The target was bL17, a protein of the large subunit of the bacterial ribosome. Its site spanned several strands and the helices and loops beside them, and the binder was a nanobody. All structures and binding effects described here were computational predictions, not measurements.

Target sequence: MRHRKAGKKLSRNASHRRALLRNLVTELLRHGRIKTTLAKAKAMQSVAEKMITLGKRGDLHARRQALSFIQSKDMVHELFDTIAARYADRHGGYTRVLKLGQRQGDAAHIAIIELVEEK

Starting nanobody: QVQLVESGGGLVQAGGSLRLSCAASRRLSLEYDMAWFRQAPGKEREFVAKITGTGSFTTYGDSVKGRFTISRDKGKNTVYLQMDSLKPEDTAVYYCAAIEVATEYSLRPGDAYWGQGTQVTVSS

Residues are numbered sequentially along each chain, not by an antibody scheme. Each step made one or more replacements in the template, meaning the best design up to that point. Replaced residues always belong to the binder.

## Step 1: position 57

The model suggested that tryptophan in place of Phe57 left affinity for the target far higher than before. In CDR2, the phenylalanine had rested against the target's Leu115. The tryptophan kept that contact and also reached the target's Gly32, Ile83, Arg86, Tyr87, Val116 and Glu117, while the binder's Ser56 settled against Glu114. The larger ring probably covered more of the surface between helix and strand. This design became the template.

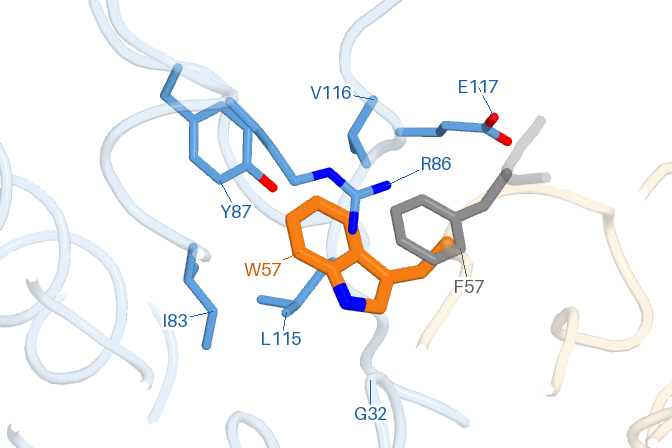
Tryptophan in place of Phe57 near target Ile83, Arg86, Tyr87 and Leu115, with the old side chain gray, the new one orange and target residues blue. Each close-up shows one of several predicted models, with close polar atoms joined by dashes; the discussion ignores those that don't recur across predictions.

## Step 2: position 55

Leucine in place of Gly55 drew a computed verdict of a large loss. The CDR2 glycine had made no lasting contact, and leucine only grazed the target's Arg96, Glu114, Val116 and Glu117. The binder's Ser56 lost its packing against Glu114, and Tyr32 its backbone hydrogen bond to the target's Arg33. The loop may have needed glycine's small size or backbone freedom. The template was retained.

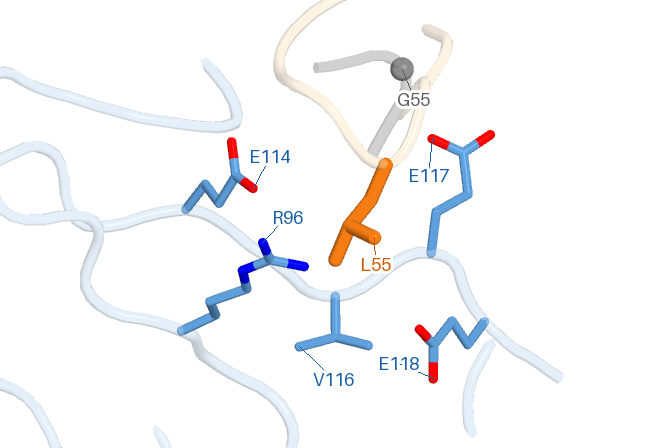
Leucine in place of Gly55, with target Arg96, Glu114, Val116 and Glu117.

## Step 3: positions 30 and 55

Alanine in place of Leu30, with aspartate in place of Gly55, was predicted to be highly detrimental to binding. Alanine preserved the CDR1 backbone hydrogen bond to the target's Arg33. Aspartate found no stable partner, and the binder's Ser56 lost both its hydrogen bond and its packing with Glu114. This fitted a preference for glycine at 55, although the alanine could have contributed. Neither was kept.

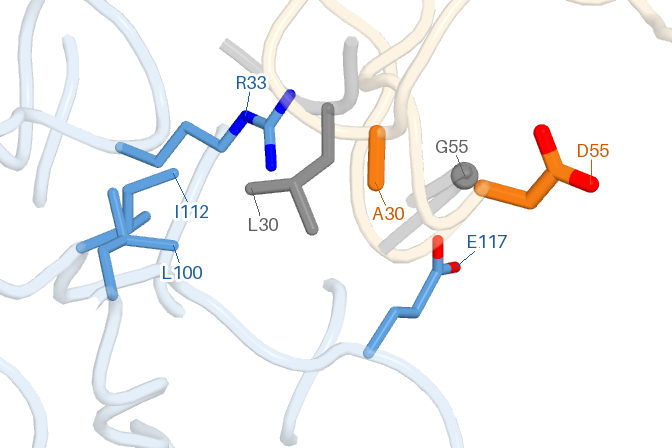
Alanine in place of Leu30 and aspartate in place of Gly55, with target Arg33, Leu100, Ile112 and Glu117.

## Step 4: positions 30, 57 and 103

Once tyrosine was introduced in place of both Leu30 and Trp57, and valine in place of Thr103, the nanobody became a far weaker binder in the prediction. The original residues had engaged the target's Arg33, the patch around Leu115, and Lys35, respectively. The variant could not be placed reliably on the target, so no contacts could explain the loss. It was discarded.

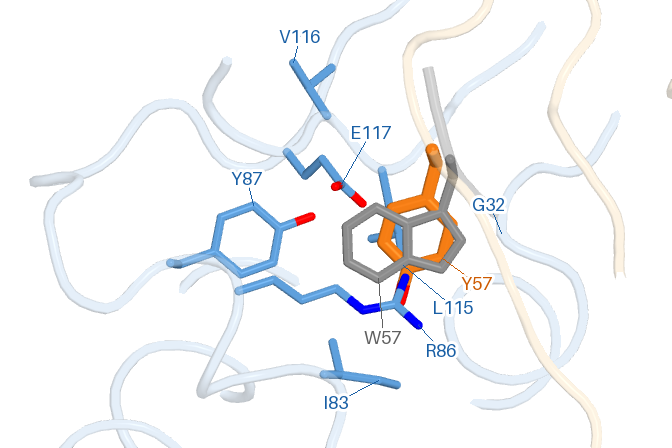
Tyrosine in place of Trp57, with target Ile83, Arg86, Tyr87 and Leu115.

## Step 5: position 52

The binder was altered by serine in place of Thr52, and its predicted grip was loosened. Both side chains lay against the target's Arg33, but the binder's Tyr32 lost its backbone hydrogen bond to that arginine, and Ser56 its packing against Glu114. Threonine's extra methyl group perhaps helped to brace CDR2, an indirect effect at most. Threonine stayed.

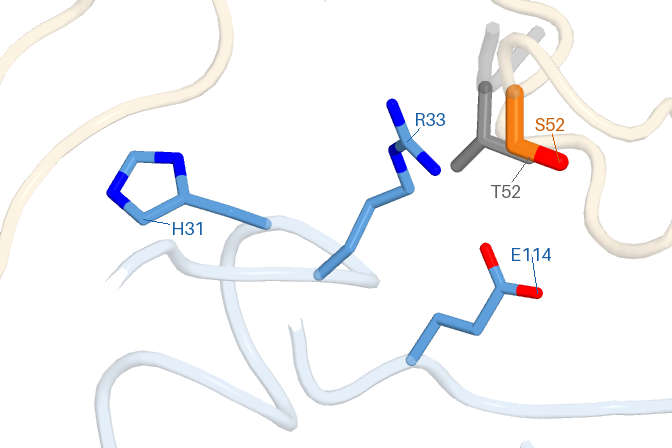
Serine in place of Thr52, with target His31, Arg33 and Glu114.

## Step 6: positions 101 and 102

The model suggested that aspartate in place of Val101 and arginine in place of Ala102 left affinity far lower than before. In CDR3, the valine had lain along the target strand at Arg33, and the alanine's backbone had bonded to that of Lys35. No trustworthy arrangement of the complex emerged. Putting charges into this closely fitted stretch may have disrupted it, and the template stood.

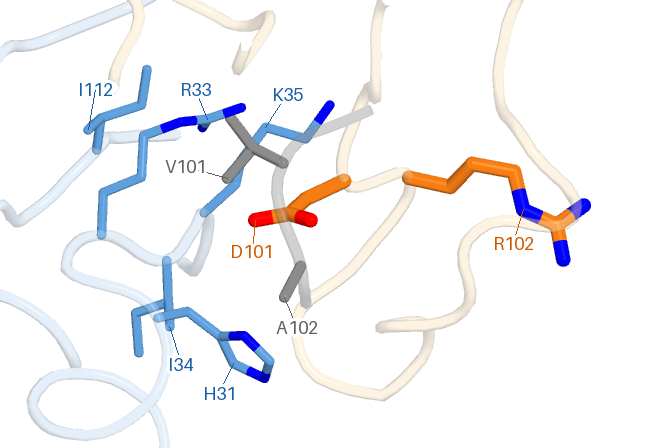
Aspartate in place of Val101 and arginine in place of Ala102, with target His31, Arg33, Ile34 and Lys35.

## Step 7: positions 102 and 105

For proline in place of Ala102 and glutamate in place of Tyr105, the computed verdict was a gain. Proline kept the backbone hydrogen bond with the target's Lys35 and added packing against His31 and Ile34. Glutamate formed a salt bridge with the target's Arg103, where tyrosine had had no regular partner. Some contacts lapsed, including the binder's Glu100 salt bridge to Lys35. A stiffer CDR3, the new charge pair or both could have been responsible. The pair entered the template.

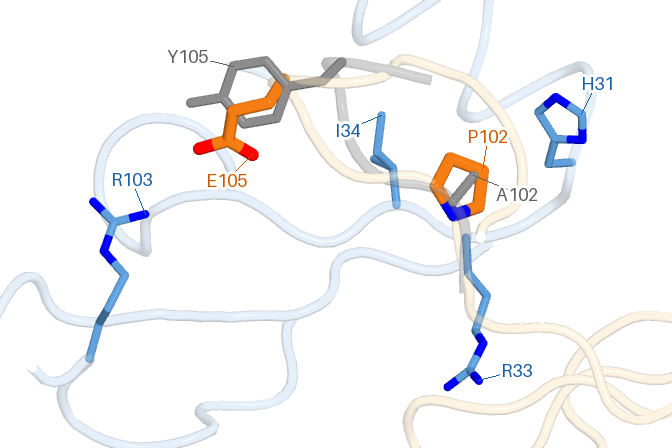
Proline in place of Ala102 and glutamate in place of Tyr105, with target His31, Ile34 and Arg103.

## Step 8: positions 33, 56 and 103

Asparagine in place of Asp33, phenylalanine in place of Ser56 and serine in place of Thr103 were together likely to be very detrimental to binding. Asparagine gave up the salt bridge with the target's Arg33. Ser56 had hydrogen-bonded to the target's Glu114 and the backbones of Leu115 and Glu117, whereas phenylalanine merely brushed Glu117. Serine at 103 scarcely reached Lys35. The lost polar bonds offered a plausible explanation, and none of the replacements was adopted.

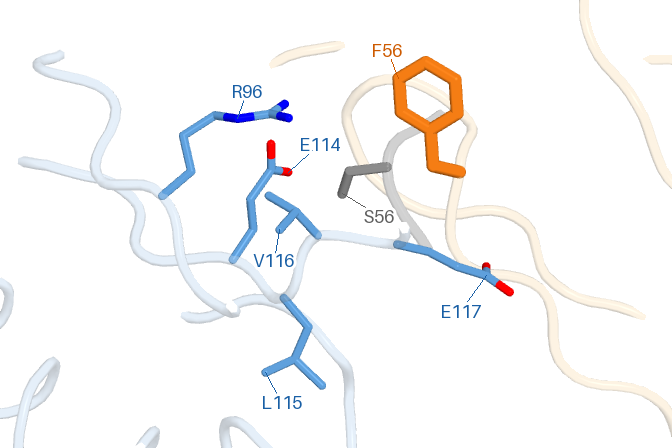
Phenylalanine in place of Ser56, with target Glu114, Leu115, Val116 and Glu117.

## Step 9: position 57

Once phenylalanine was put in place of Trp57, the nanobody became a weaker binder in the model. The smaller ring still met the target's Arg86, Leu115 and Glu117, but no longer Ile83, Tyr87 or Val116. The binder's Thr58 also lost a hydrogen bond to Arg86. As in step 1, aromatic character alone seemed insufficient without tryptophan's reach. Tryptophan remained.

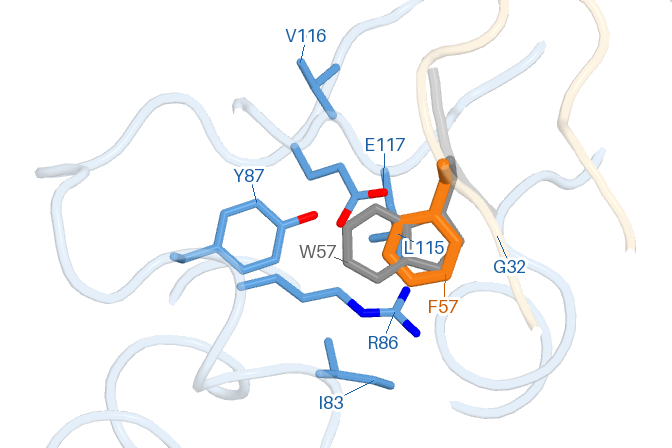
Phenylalanine in place of Trp57, with target Ile83, Arg86, Tyr87, Leu115 and Val116.

## Step 10: positions 30, 104 and 111

The binder was altered by isoleucine in place of Leu30, aspartate in place of Glu104 and histidine in place of Asp111. Its modelled grip was thereby tightened. Isoleucine kept the backbone bond to the target's Arg33 and added nonpolar contact with Leu100. Aspartate reproduced glutamate's hydrogen bonds to the target's Lys35 and Thr36 and its salt bridge with Lys40. Position 111 had no persistent contact either way. The added packing was the visible difference, but no replacement was tested alone. All three were carried forward.

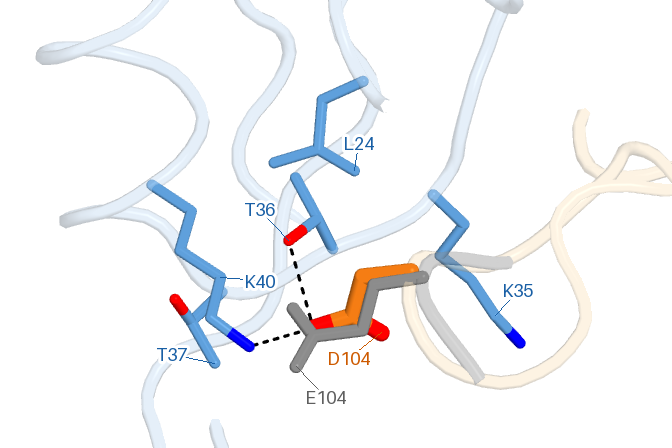
Aspartate in place of Glu104, with target Lys35, Thr36 and Lys40.

## Step 11: positions 56 and 104

The model suggested that leucine in place of Ser56 and glycine in place of Asp104 left affinity much lower. Leucine made none of serine's hydrogen bonds, and the binder's Thr54 also let go of the target's Glu114. Glycine retained the backbone bond with the target's Lys35 but had no side chain to offer Thr36 or Lys40. Polar anchors in CDR2 and CDR3 thus went together, and either could have mattered. The template was unchanged.

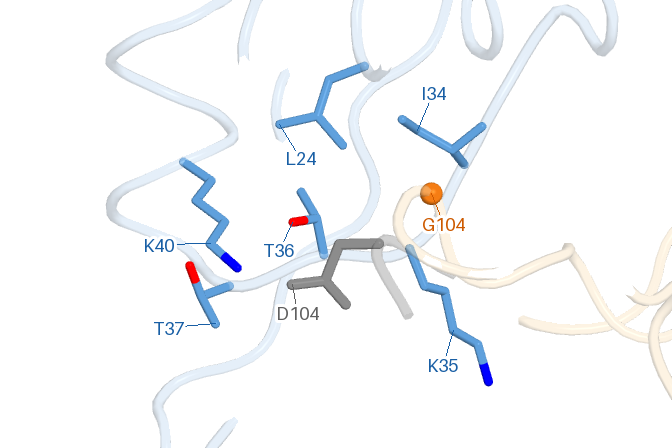
Glycine in place of Asp104, with target Lys35, Thr36 and Lys40.

## Step 12: position 57

Arginine in place of Trp57 received a predicted verdict of a large loss. It formed a salt bridge with the target's Glu117, but sat close to the positive Arg86 and abandoned Ile83, Tyr87, Leu115 and Val116. The binder's Thr54 lost hold of Glu114 too. An ion pair apparently could not make up for lost ring packing and charge repulsion, and arginine was rejected.

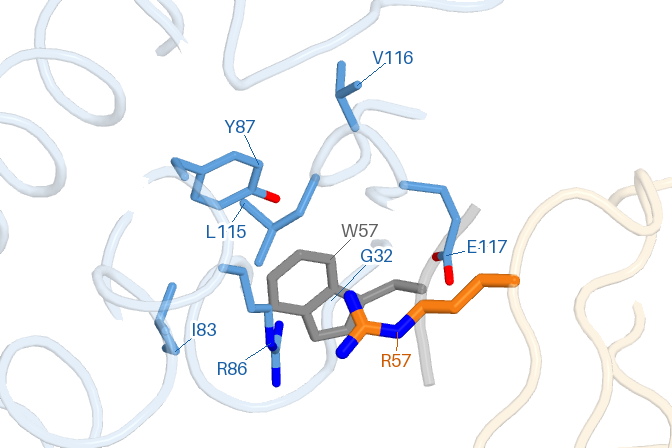
Arginine in place of Trp57, with target Arg86, Tyr87, Leu115 and Glu117.

## Step 13: positions 54, 56 and 100

Valine in place of Thr54, glutamate in place of Ser56 and proline in place of Glu100 were expected to be detrimental relative to the template. Valine lacked the hydroxyl that had bonded to the target's Glu114. Glutamate lost serine's bonds and brought a negative charge toward the acidic Glu114 and Glu117. Proline removed only a marginal contact with the target's Lys35. The CDR2 changes therefore looked the likelier cause. None was retained.

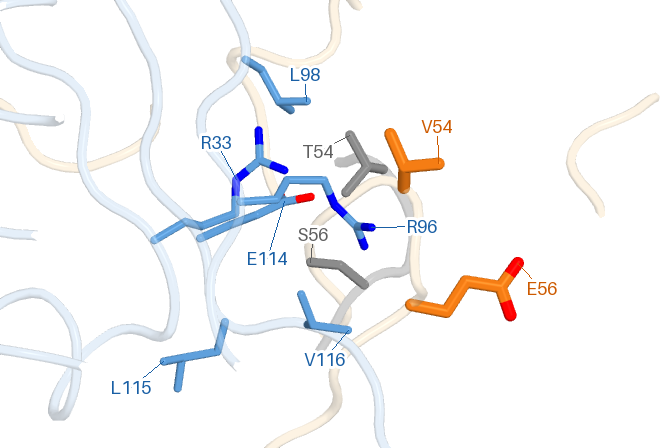
Glutamate in place of Ser56 and valine in place of Thr54, with target Arg33, Glu114, Leu115 and Val116.

## Step 14: positions 101 to 103

Once histidine stood in place of Val101, leucine in place of Pro102 and serine in place of Thr103, the nanobody was predicted to bind far more weakly. Histidine leaned on the target's His31 instead of Arg33, and leucine lost proline's packing. The backbone bonds from binder positions 102 and 104 to the target's Lys35 gave way to one from Ser103, suggesting that CDR3 had slipped along the strand. The variant was dropped.

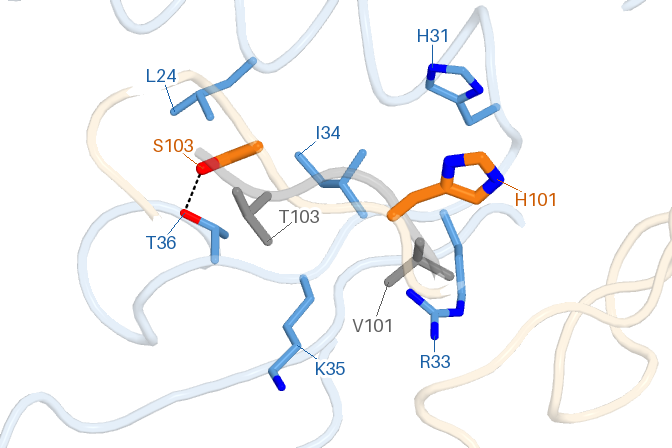
Serine in place of Thr103 and histidine in place of Val101, with target His31, Arg33, Lys35 and Thr36.

## Step 15: positions 57, 102 and 107

The binder was altered by arginine in place of both Trp57 and Pro102, and alanine in place of Leu107. Its computed grip was greatly loosened. Arg57 again lay near the target's like-charged Arg86, now without a salt bridge. Arg102 kept the backbone bond to the target's Lys35 and hydrogen-bonded to His31, but left Ile34. Alanine lost leucine's contact with the target's helical Asn23 and Glu27. Given step 12, Arg57 alone might have accounted for the result. The template held.

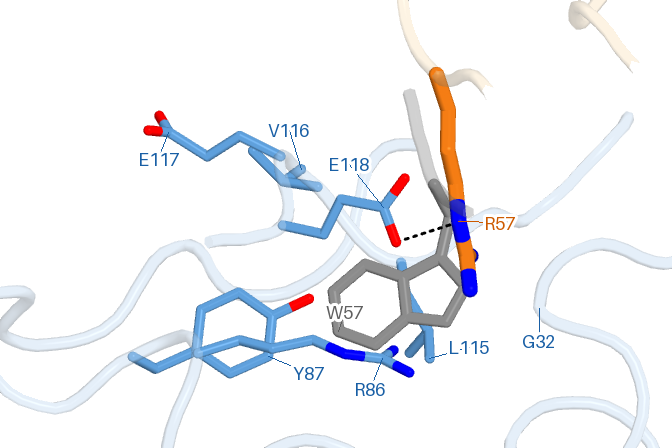
Arginine in place of Trp57, with target Arg86, Tyr87, Leu115 and Glu117.

## Step 16: positions 30, 102 and 107

The model suggested that leucine in place of Ile30, lysine in place of Pro102 and serine in place of Leu107 left affinity lower than before. Backbone bonds at 30 and 102 survived, but leucine missed the target's Leu100, lysine missed Ile34, and serine fell away from Asn23 and Glu27. Lost packing was a plausible cause, though it could not be pinned on one position. These replacements were set aside.

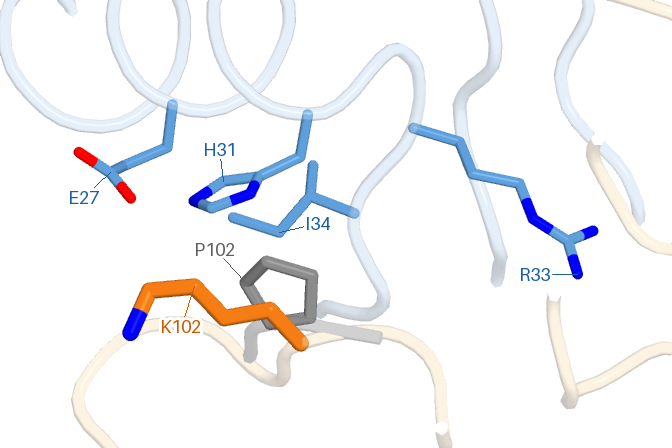
Lysine in place of Pro102, with target Glu27, His31, Arg33 and Ile34.

## Step 17: position 103

With glutamate in place of Thr103, the modelled verdict was a loss. Like threonine, glutamate lay against the target's Lys35, yet it formed no salt bridge; the binder's Glu100 did so instead. The binder's Val101 gained packing, while Ser56, Asp104 and Leu107 each lost some. These mixed changes did not clearly explain the result. Threonine was kept.

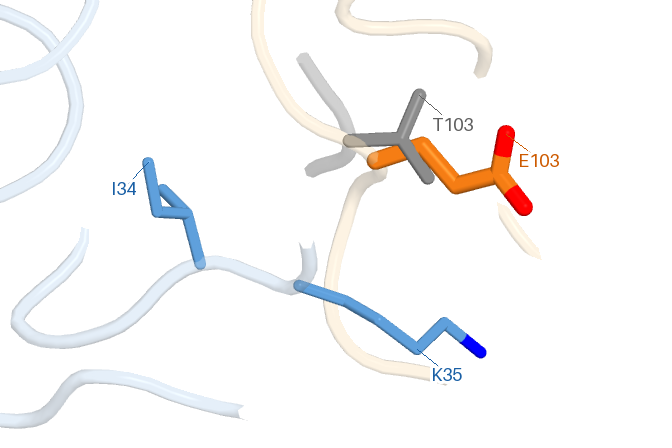
Glutamate in place of Thr103, with target Ile34 and Lys35.

## What the predictions favored

The best design was the template from step 10, carrying Ile30, Trp57, Pro102, Asp104, Glu105 and His111. It was predicted to bind far better than the starting nanobody, with a confidently modelled interface.

Final sequence: QVQLVESGGGLVQAGGSLRLSCAASRRLSIEYDMAWFRQAPGKEREFVAKITGTGSWTTYGDSVKGRFTISRDKGKNTVYLQMDSLKPEDTAVYYCAAIEVPTDESLRPGHAYWGQGTQVTVSS

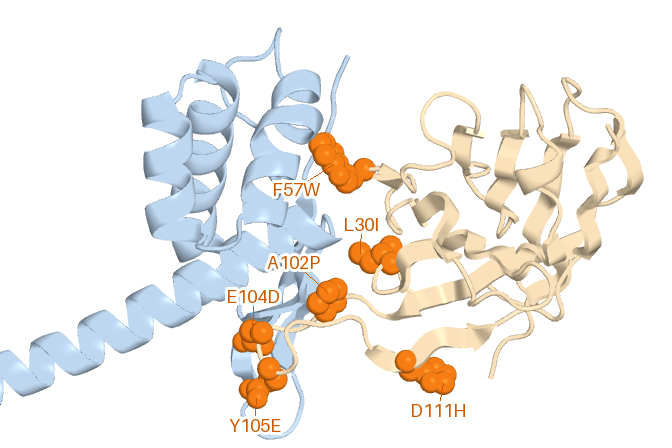
The final complex, with the target pale blue, the binder pale orange and side chains that differ from the start as orange spheres.

In CDR2, the predictions favored a broad aromatic side chain at 57, with tryptophan spanning the target's Ile83, Arg86, Tyr87 and Leu115 to Glu117. This was the best-isolated preference. Beside it, they favored threonine at 52, glycine at 55, and small hydroxyl side chains at 54 and 56 to bond with the target's Glu114.

Along the target strand from Arg33 to Thr36, they favored backbone pairing from binder positions 102 and 104, with compact Val101, Pro102 and Thr103. The binder's acidic Glu31, Asp33 and Asp104 met the target's Lys35, Arg33 and Lys40, respectively, while its nonpolar Ile30 and Leu107 covered Leu100 and the helix at Asn23 and Glu27. Much of this evidence came from combined replacements, and neither Glu105 nor His111 held a steady contact in the final complex.

The predictions argued against arginine or a smaller ring at 57, side chains at 55, larger residues at 56, and added charges at 101 to 103. An opposite charge nearby on the target was not enough to justify giving up a close fit.